Designing a nanobody against the phosphocarrier protein HPr

A leucine on a helix marks the site where this nanobody is modelled against its target, the phosphocarrier protein HPr from Secundilactobacillus. All structures and binding effects here are computed, and only experiments could confirm them.

Target sequence: MVSTTVKVIASEGLTGDKVNQLTNELAKYDFTITLAYNGTKTNANSSLGVMSLGVPSGAEIEIGVEGTTEQLESAVQTLIDHQVVAKL

Starting binder: ELQLVESGGGLVQAGGSLTVSCAASGFTFNVHVMGWSRQAPGKERELVAAISSGGRTGYADTVKGRFTISRDNAKNTLYLQMNSLKPEDTAMYYCAADDQELVGGRAEYYEYWGQGTQVTVSG

Backbone model:
Amino acid sequence: MVSTTVKVIASEGLTGDKVNQLTNELAKYDFTITLAYNGTKTNANSSLGVMSLGVPSGAEIEIGVEGTTEQLESAVQTLIDHQVVAKL
Amino acid sequence: ELQLVESGGGLVQAGGSLTVSCAASGFTFNVHVMGWSRQAPGKERELVAAISSGGRTGYADTVKGRFTISRDNAKNTLYLQMNSLKPEDTAMYYCAADDQELVGGRAEYYEYWGQGTQVTVSG
Repeated sequence: MVSTTVKVIASEGLTGDKVNQLTNELAKYDFTITLAYNGTKTNANSSLGVMSLGVPSGAEIEIGVEGTTEQLESAVQTLIDHQVVAKL
Repeated sequence: ELQLVESGGGLVQAGGSLTVSCAASGFTFNVHVMGWSRQAPGKERELVAAISSGGRTGYADTVKGRFTISRDNAKNTLYLQMNSLKPEDTAMYYCAADDQELVGGRAEYYEYWGQGTQVTVSG
């Protein structure tokens, strides 16, 4: 498991359409991606799980992958490209 | 066998309130993430609210401040309290449950749905 911390920049946080966008994009990977916020961790391909984290805009979250640092960077870059998160 | 049964829908005037409920059976309710989605005619289904097993909640921006999701683990029941209802809230409301097996290799992910309860907001 490798992980990094990023900032949520989506204006609505991780809710609504952004949850669907995040889960759809990350489902394209064949490795496990997790999101963690305030001590709760969920699989990034679970829309209910991600929404239940209650992450507001501007909050910091941890993105983790079961795999390599390169896989982590790819997942993070995907979310950056879709304006969901930014690097700290 | 997991079953989710929604109830409590109906016709309500704009500005009114309504609570919909979801009775769950056939699984250990208190360890699942639960939620509500809705689908209006001609529109895509959208997630409205979710509540984790530990009680953490999240809402779509379109319902924040008006809707409250809650759960009663002793009764295996999920609730959605809807206040300040608007005509655009008219939809079939579906209860959902999610079972995540996180951490380690690949996670197993299951999503279960009820048959829905109709909420119609007039005015």

Numbered sequentially along each chain, that leucine is target L48, and binder V33, A50, A96 and D98 lie against it. Each mutant is made from, and compared with, the best design so far, called the working design.

Mutant 1. Should N30S, at a CDR1 position with no lasting target contact, go into the binder? Result: Optional; predicted binding seems unaffected. Serine is just as detached as asparagine, which probably explains why the swap matters so little. The starting binder remains the working design.

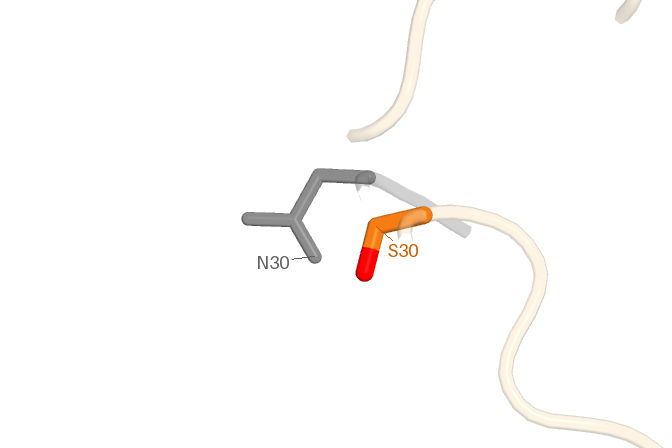
N30S, with no target residue near enough to draw; close-ups show the old side chain in gray, the new in orange and target residues in blue. The close-ups each come from a single predicted structure, whose polar contacts are dashed; some don't hold up in repeat predictions, and the text doesn't count them.

Mutant 2. Should G35M+Y59H+A96V bind worse than the working design? Binder G35 in CDR1 grazes target L48, A96 in CDR3 rests against it, and Y59 in CDR2 brushes target T15 and M51. Result: Yes, it is predicted to bind far worse and is dropped. No reliable binding arrangement emerges. Enlarging two residues beside target L48 may crowd it, though the three changes cannot be separated here.

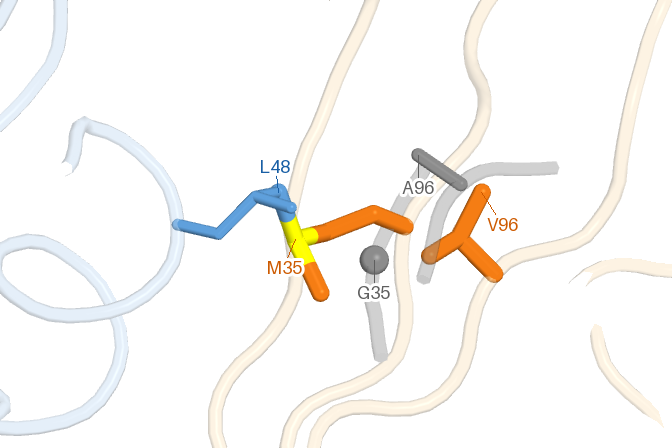
G35M and A96V beside target L48.

Mutant 3. Is L102H, which replaces a CDR3 leucine lacking any stable target contact, likely to harm binding? Result: No, it is predicted to be neutral and is not kept. Histidine finds no steady partner either. Elsewhere, binder L47, R56 and V103 settle against target L48, Y37 and K41, respectively, while binder A96 loses its packing against target L48, with no evident net benefit.

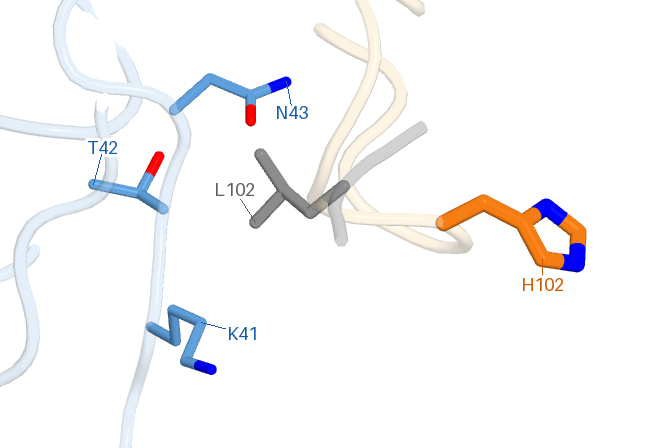
L102H with target K41, T42 and N43.

Mutant 4. Should Y59S be adopted, shrinking the CDR2 tyrosine that skims target T15 and M51? Result: Optional; computed binding is about the same, and the tyrosine stays. Serine keeps both light contacts, and binder L47 gains packing against target L48. The aromatic ring apparently contributes little.

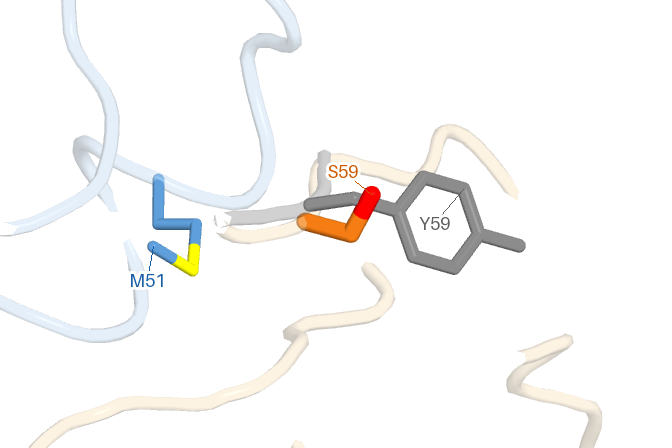
Y59S beside target M51.

Mutant 5. Should G104L, at a CDR3 glycine that just reaches target E66, bind worse than the working design? Result: No, it is expected to bind about as well and is left out. The leucine makes no lasting contact, so its hydrophobic bulk probably goes unused. Binder L47 again meets target L48.

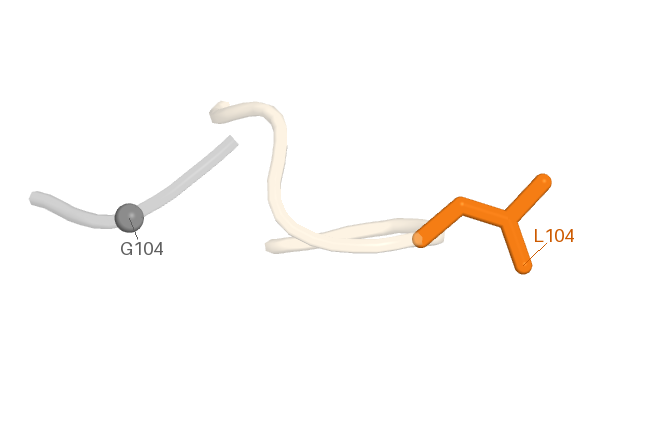
G104L, with the old binder laid onto the new pose and no target residue near enough to draw.

Mutant 6. Is L102K, which puts a positive charge in place of the unengaged CDR3 leucine, likely to be harmful? Result: No, it is modelled as neutral, and the working design stands. Lysine has no steady partner, although binder L47 once more leans on target L48. Tolerance of both histidine and lysine suggests that this side chain does little at the interface.

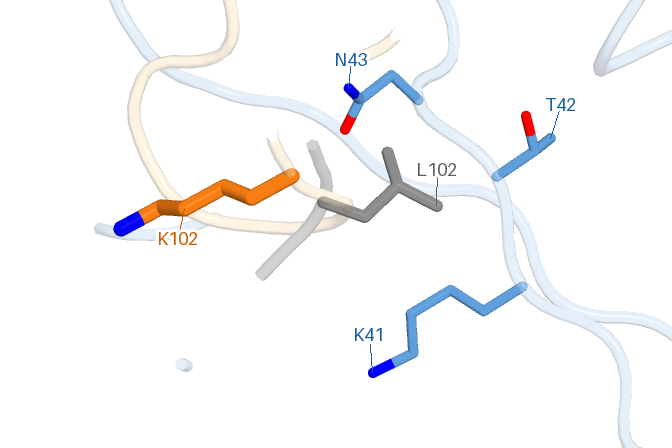
L102K with target K41, T42 and N43.

Mutant 7. Should R56L+D98L+Q100R+L102D go forward? Binder R56 in CDR2 lightly contacts target N38, T40, S52 and L53. In CDR3, D98 hydrogen-bonds to target S46 and lies against target L48, Q100 skims target T42, N43, S46 and G49, and L102 is unengaged. Result: No; it severely undermines predicted binding. The binder cannot be placed with confidence. Losing the aspartate is a plausible cause, since a leucine side chain cannot hydrogen-bond, but the other changes may contribute.

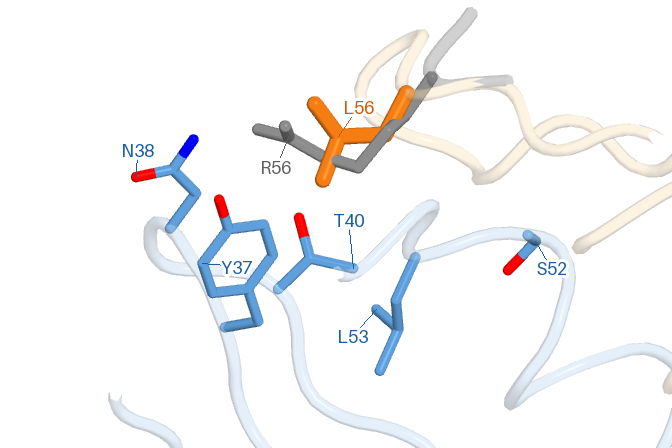
R56L among target Y37, N38, T40, S52 and L53.

Mutant 8. Should Q100P+E101I+L102I bind worse than the working design? Of these CDR3 residues, only Q100 reaches the target, brushing its T42, N43, S46 and G49. Result: No, predicted binding is about the same, and the mutant is set aside. None of the new residues holds a contact, so the glutamine's glancing interactions appear dispensable.

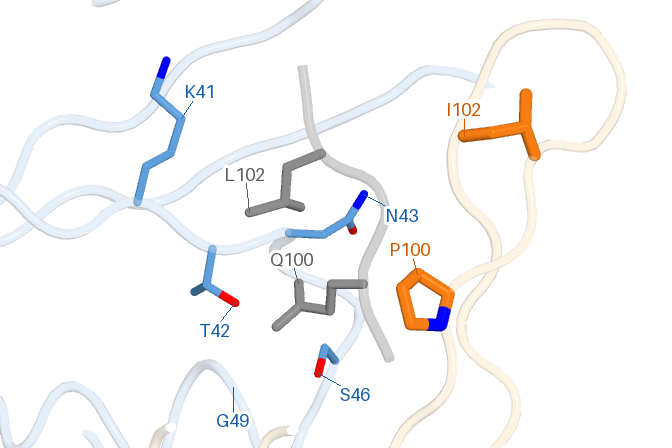
Q100P and L102I with target K41, T42, N43, S46 and G49.

Mutant 9. Is D99V+R106K+E111M likely to harm binding? In CDR3, D99 and E111 have no steady target partners, while R106 grazes target T32. Result: No, it is predicted to be beneficial and becomes the working design. Binder K106 hydrogen-bonds to the backbone of target A27 and Y29 and rests on target D30. Binder M111 packs against target L48 as binder A96 loses that contact, and V99 stays unengaged. Binder D98 adds hydrogen bonds to the backbone of target S47 and L48, and the binder's A107 backbone bonds to target N45. Lysine suits backbone carbonyls and flexible methionine suits a leucine surface, so both may help, but no change is isolated.

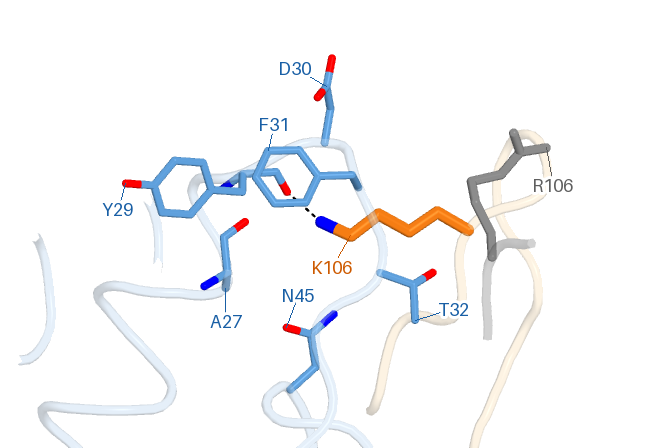
R106K with target A27, Y29, D30, F31, T32 and N45.

Mutant 10. Should S52R+G58A+A97P+D98I join the design? In CDR2, binder S52 grazes target S52, and binder G58 skims target M51, S52 and G54. In CDR3, A97 brushes target L48, while D98 packs against it and hydrogen-bonds to target S46 and the backbone of S47 and L48. Result: No; predicted binding falls sharply. No dependable complex is modelled. Isoleucine cannot replace the aspartate's hydrogen bonds, which echoes mutant 7, though added CDR2 bulk or a proline-constrained backbone could also be responsible.

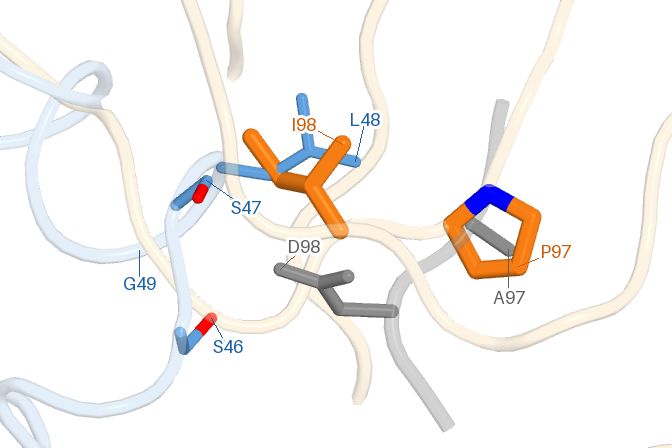
D98I and A97P with target S46, S47, L48 and G49, the mutant laid onto the earlier design's pose.

Mutant 11. Should A50P+G58S+Y109H bind worse than the working design? In CDR2, A50 sits against target L48, M51 and S52, and G58 lightly meets target M51, S52 and G54. In CDR3, Y109 covers target N43, N45 and S46. Result: Yes, it is expected to bind far worse and is discarded. Its placement is too uncertain to read contacts from. Proline may distort the binder's strand at a close-fitting spot, and histidine offers less surface than tyrosine, but the cause remains unresolved.

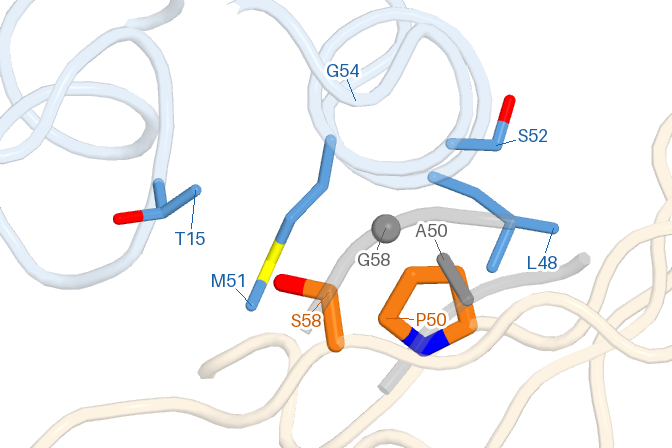
A50P and G58S with target T15, L48, M51, S52 and G54.

Mutant 12. Is G35I alone, at the CDR1 glycine that just reaches target L48, likely to be harmful? Result: Yes, it is predicted to be very harmful, so glycine stays. No convincing bound arrangement remains. The branched side chain probably takes space that target L48 needs, which would also fit methionine in mutant 2. A hydrophobic partner helps only if there is room for it.

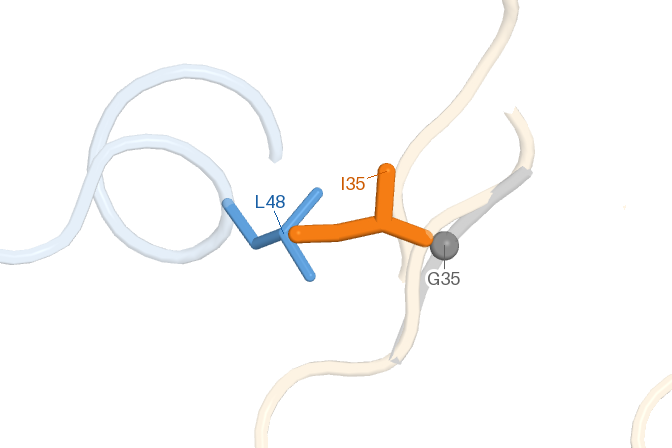
G35I beside target L48, the mutant laid onto the earlier design's pose.

Mutant 13. Should S52N, at the CDR2 serine that brushes target S52, be taken forward? Result: Yes; it seems to boost predicted binding and enters the working design. The asparagine lightly contacts target T40 as well as S52, and binder R56 now rests on target L53. Its longer polar side chain may fill this edge better, though such faint contacts only partly explain the gain.

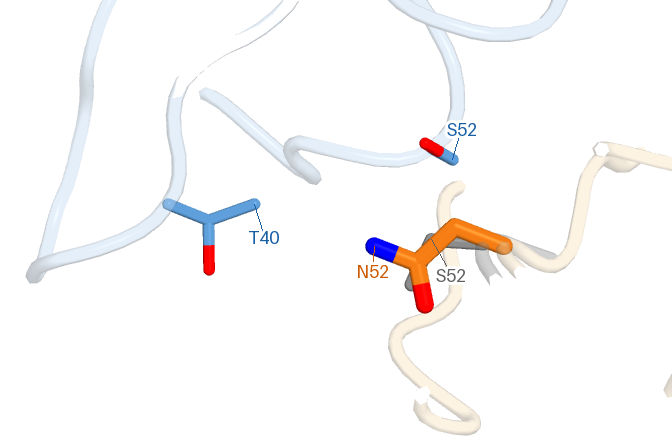
S52N with target T40 and S52.

Mutant 14. Should V31T, at a CDR1 valine with no persistent target contact, bind worse than the working design? Result: No, computed binding is about the same, and valine is retained. Threonine is equally unengaged. Binder D61 is no longer close to the like-charged target E12, but that brings no evident advantage.

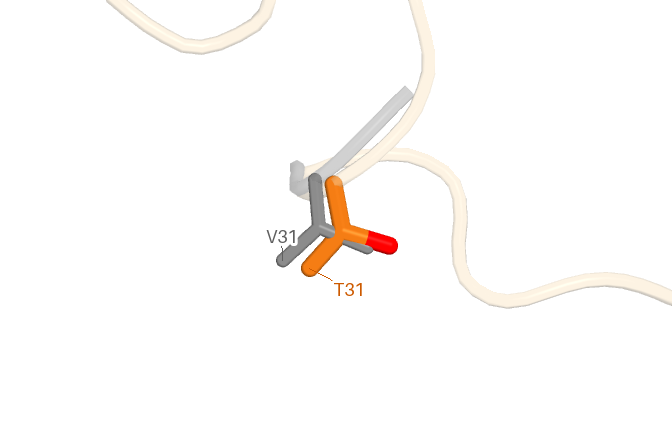
V31T, with no target residue near enough to draw.

Mutant 15. Is N30S+R56Y+Q100P+L102I likely to harm binding? Binder R56 now hydrogen-bonds to target T40 and the backbone of target Y37, N38 and L53, and lies against Y37, T40 and L53. Binder N30, Q100 and L102 have no steady contacts. Result: No, it is predicted to be beneficial, and all four changes enter the working design. Binder Y56 keeps only the packing against target T40. However, binder N52 now hydrogen-bonds to that threonine, binder T57 forms a backbone-to-backbone hydrogen bond with target S52, and binder L47 meets target L48. Because the other changes appear in neutral mutants 1 and 8, tyrosine may be helping CDR2 settle against the target, though it is not tested alone.

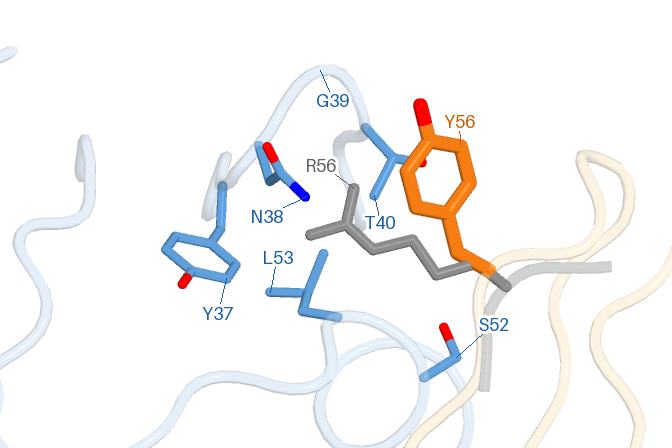
R56Y among target Y37, N38, G39, T40, S52 and L53.

Mutant 16. Should N52S+Y56R+K106R, which restores three starting residues, be adopted? Binder N52 hydrogen-bonds to target T40, and binder Y56 rests against it. Binder K106 bonds to the backbone of target A27 and Y29 and lies along target D30 and F31. Result: No; it greatly weakens predicted binding. Binder S52 only grazes target S52, and binder R106 keeps just the contact with target D30. Binder R56 meets target T40 and bonds to the backbone of target L53, but binder T57 loses its backbone bond and binder L47 its packing on target L48. The drop probably reflects looser contacts in both CDR2 and CDR3.

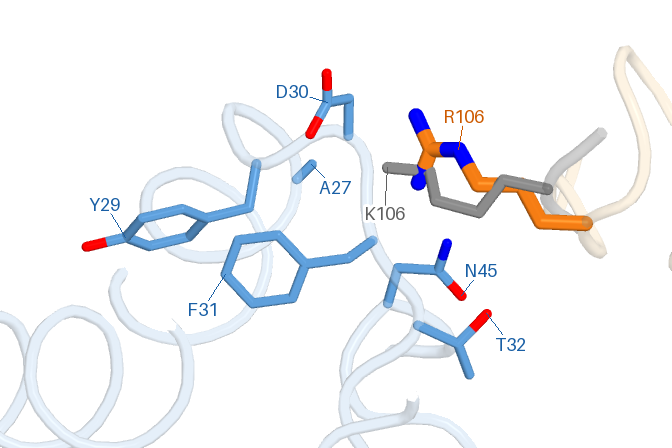
K106R with target A27, Y29, D30, F31, T32 and N45.

The best design overall is mutant 15, which carries N30S+S52N+R56Y+D99V+Q100P+L102I+R106K+E111M. It is predicted to bind far better than the starting binder, and its interface is modelled with confidence.

Final binder: ELQLVESGGGLVQAGGSLTVSCAASGFTFSVHVMGWSRQAPGKERELVAAINSGGYTGYADTVKGRFTISRDNAKNTLYLQMNSLKPEDTAMYYCAADVPEIVGGKAEYYMYWGQGTQVTVSG

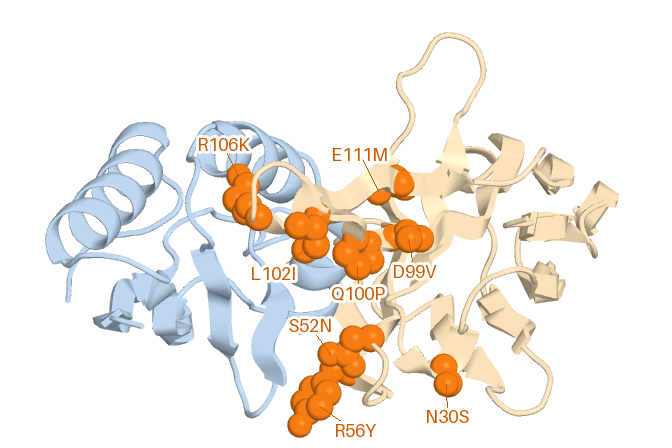
The whole final complex, with the target in pale blue, the binder in pale orange and side chains that differ from the start as orange spheres.

The predictions favor a hydrophobic cradle for target L48, formed by binder V33, L47, A50 and M111, with G35 apparently leaving room. Beside it, they favor an aspartate at binder position 98 to hydrogen-bond with target S46 and the backbone of S47 and L48, while the aromatic binder Y109 covers target N43, N45 and S46.

Around that core, they favor asparagine and tyrosine at binder positions 52 and 56, both facing target T40, and lysine at binder position 106, reaching the backbone of target A27 and Y29. Arginine, despite its matching charge, does not make those bonds. Binder positions 30, 31, 59, 100 to 102 and 104 each accept at least one substitution with little predicted effect.

The clearest thing to avoid is bulk at binder position 35. Hydrophobic replacements for binder D98 and proline at binder position 50 also look risky, although that evidence comes only from mutants with several changes.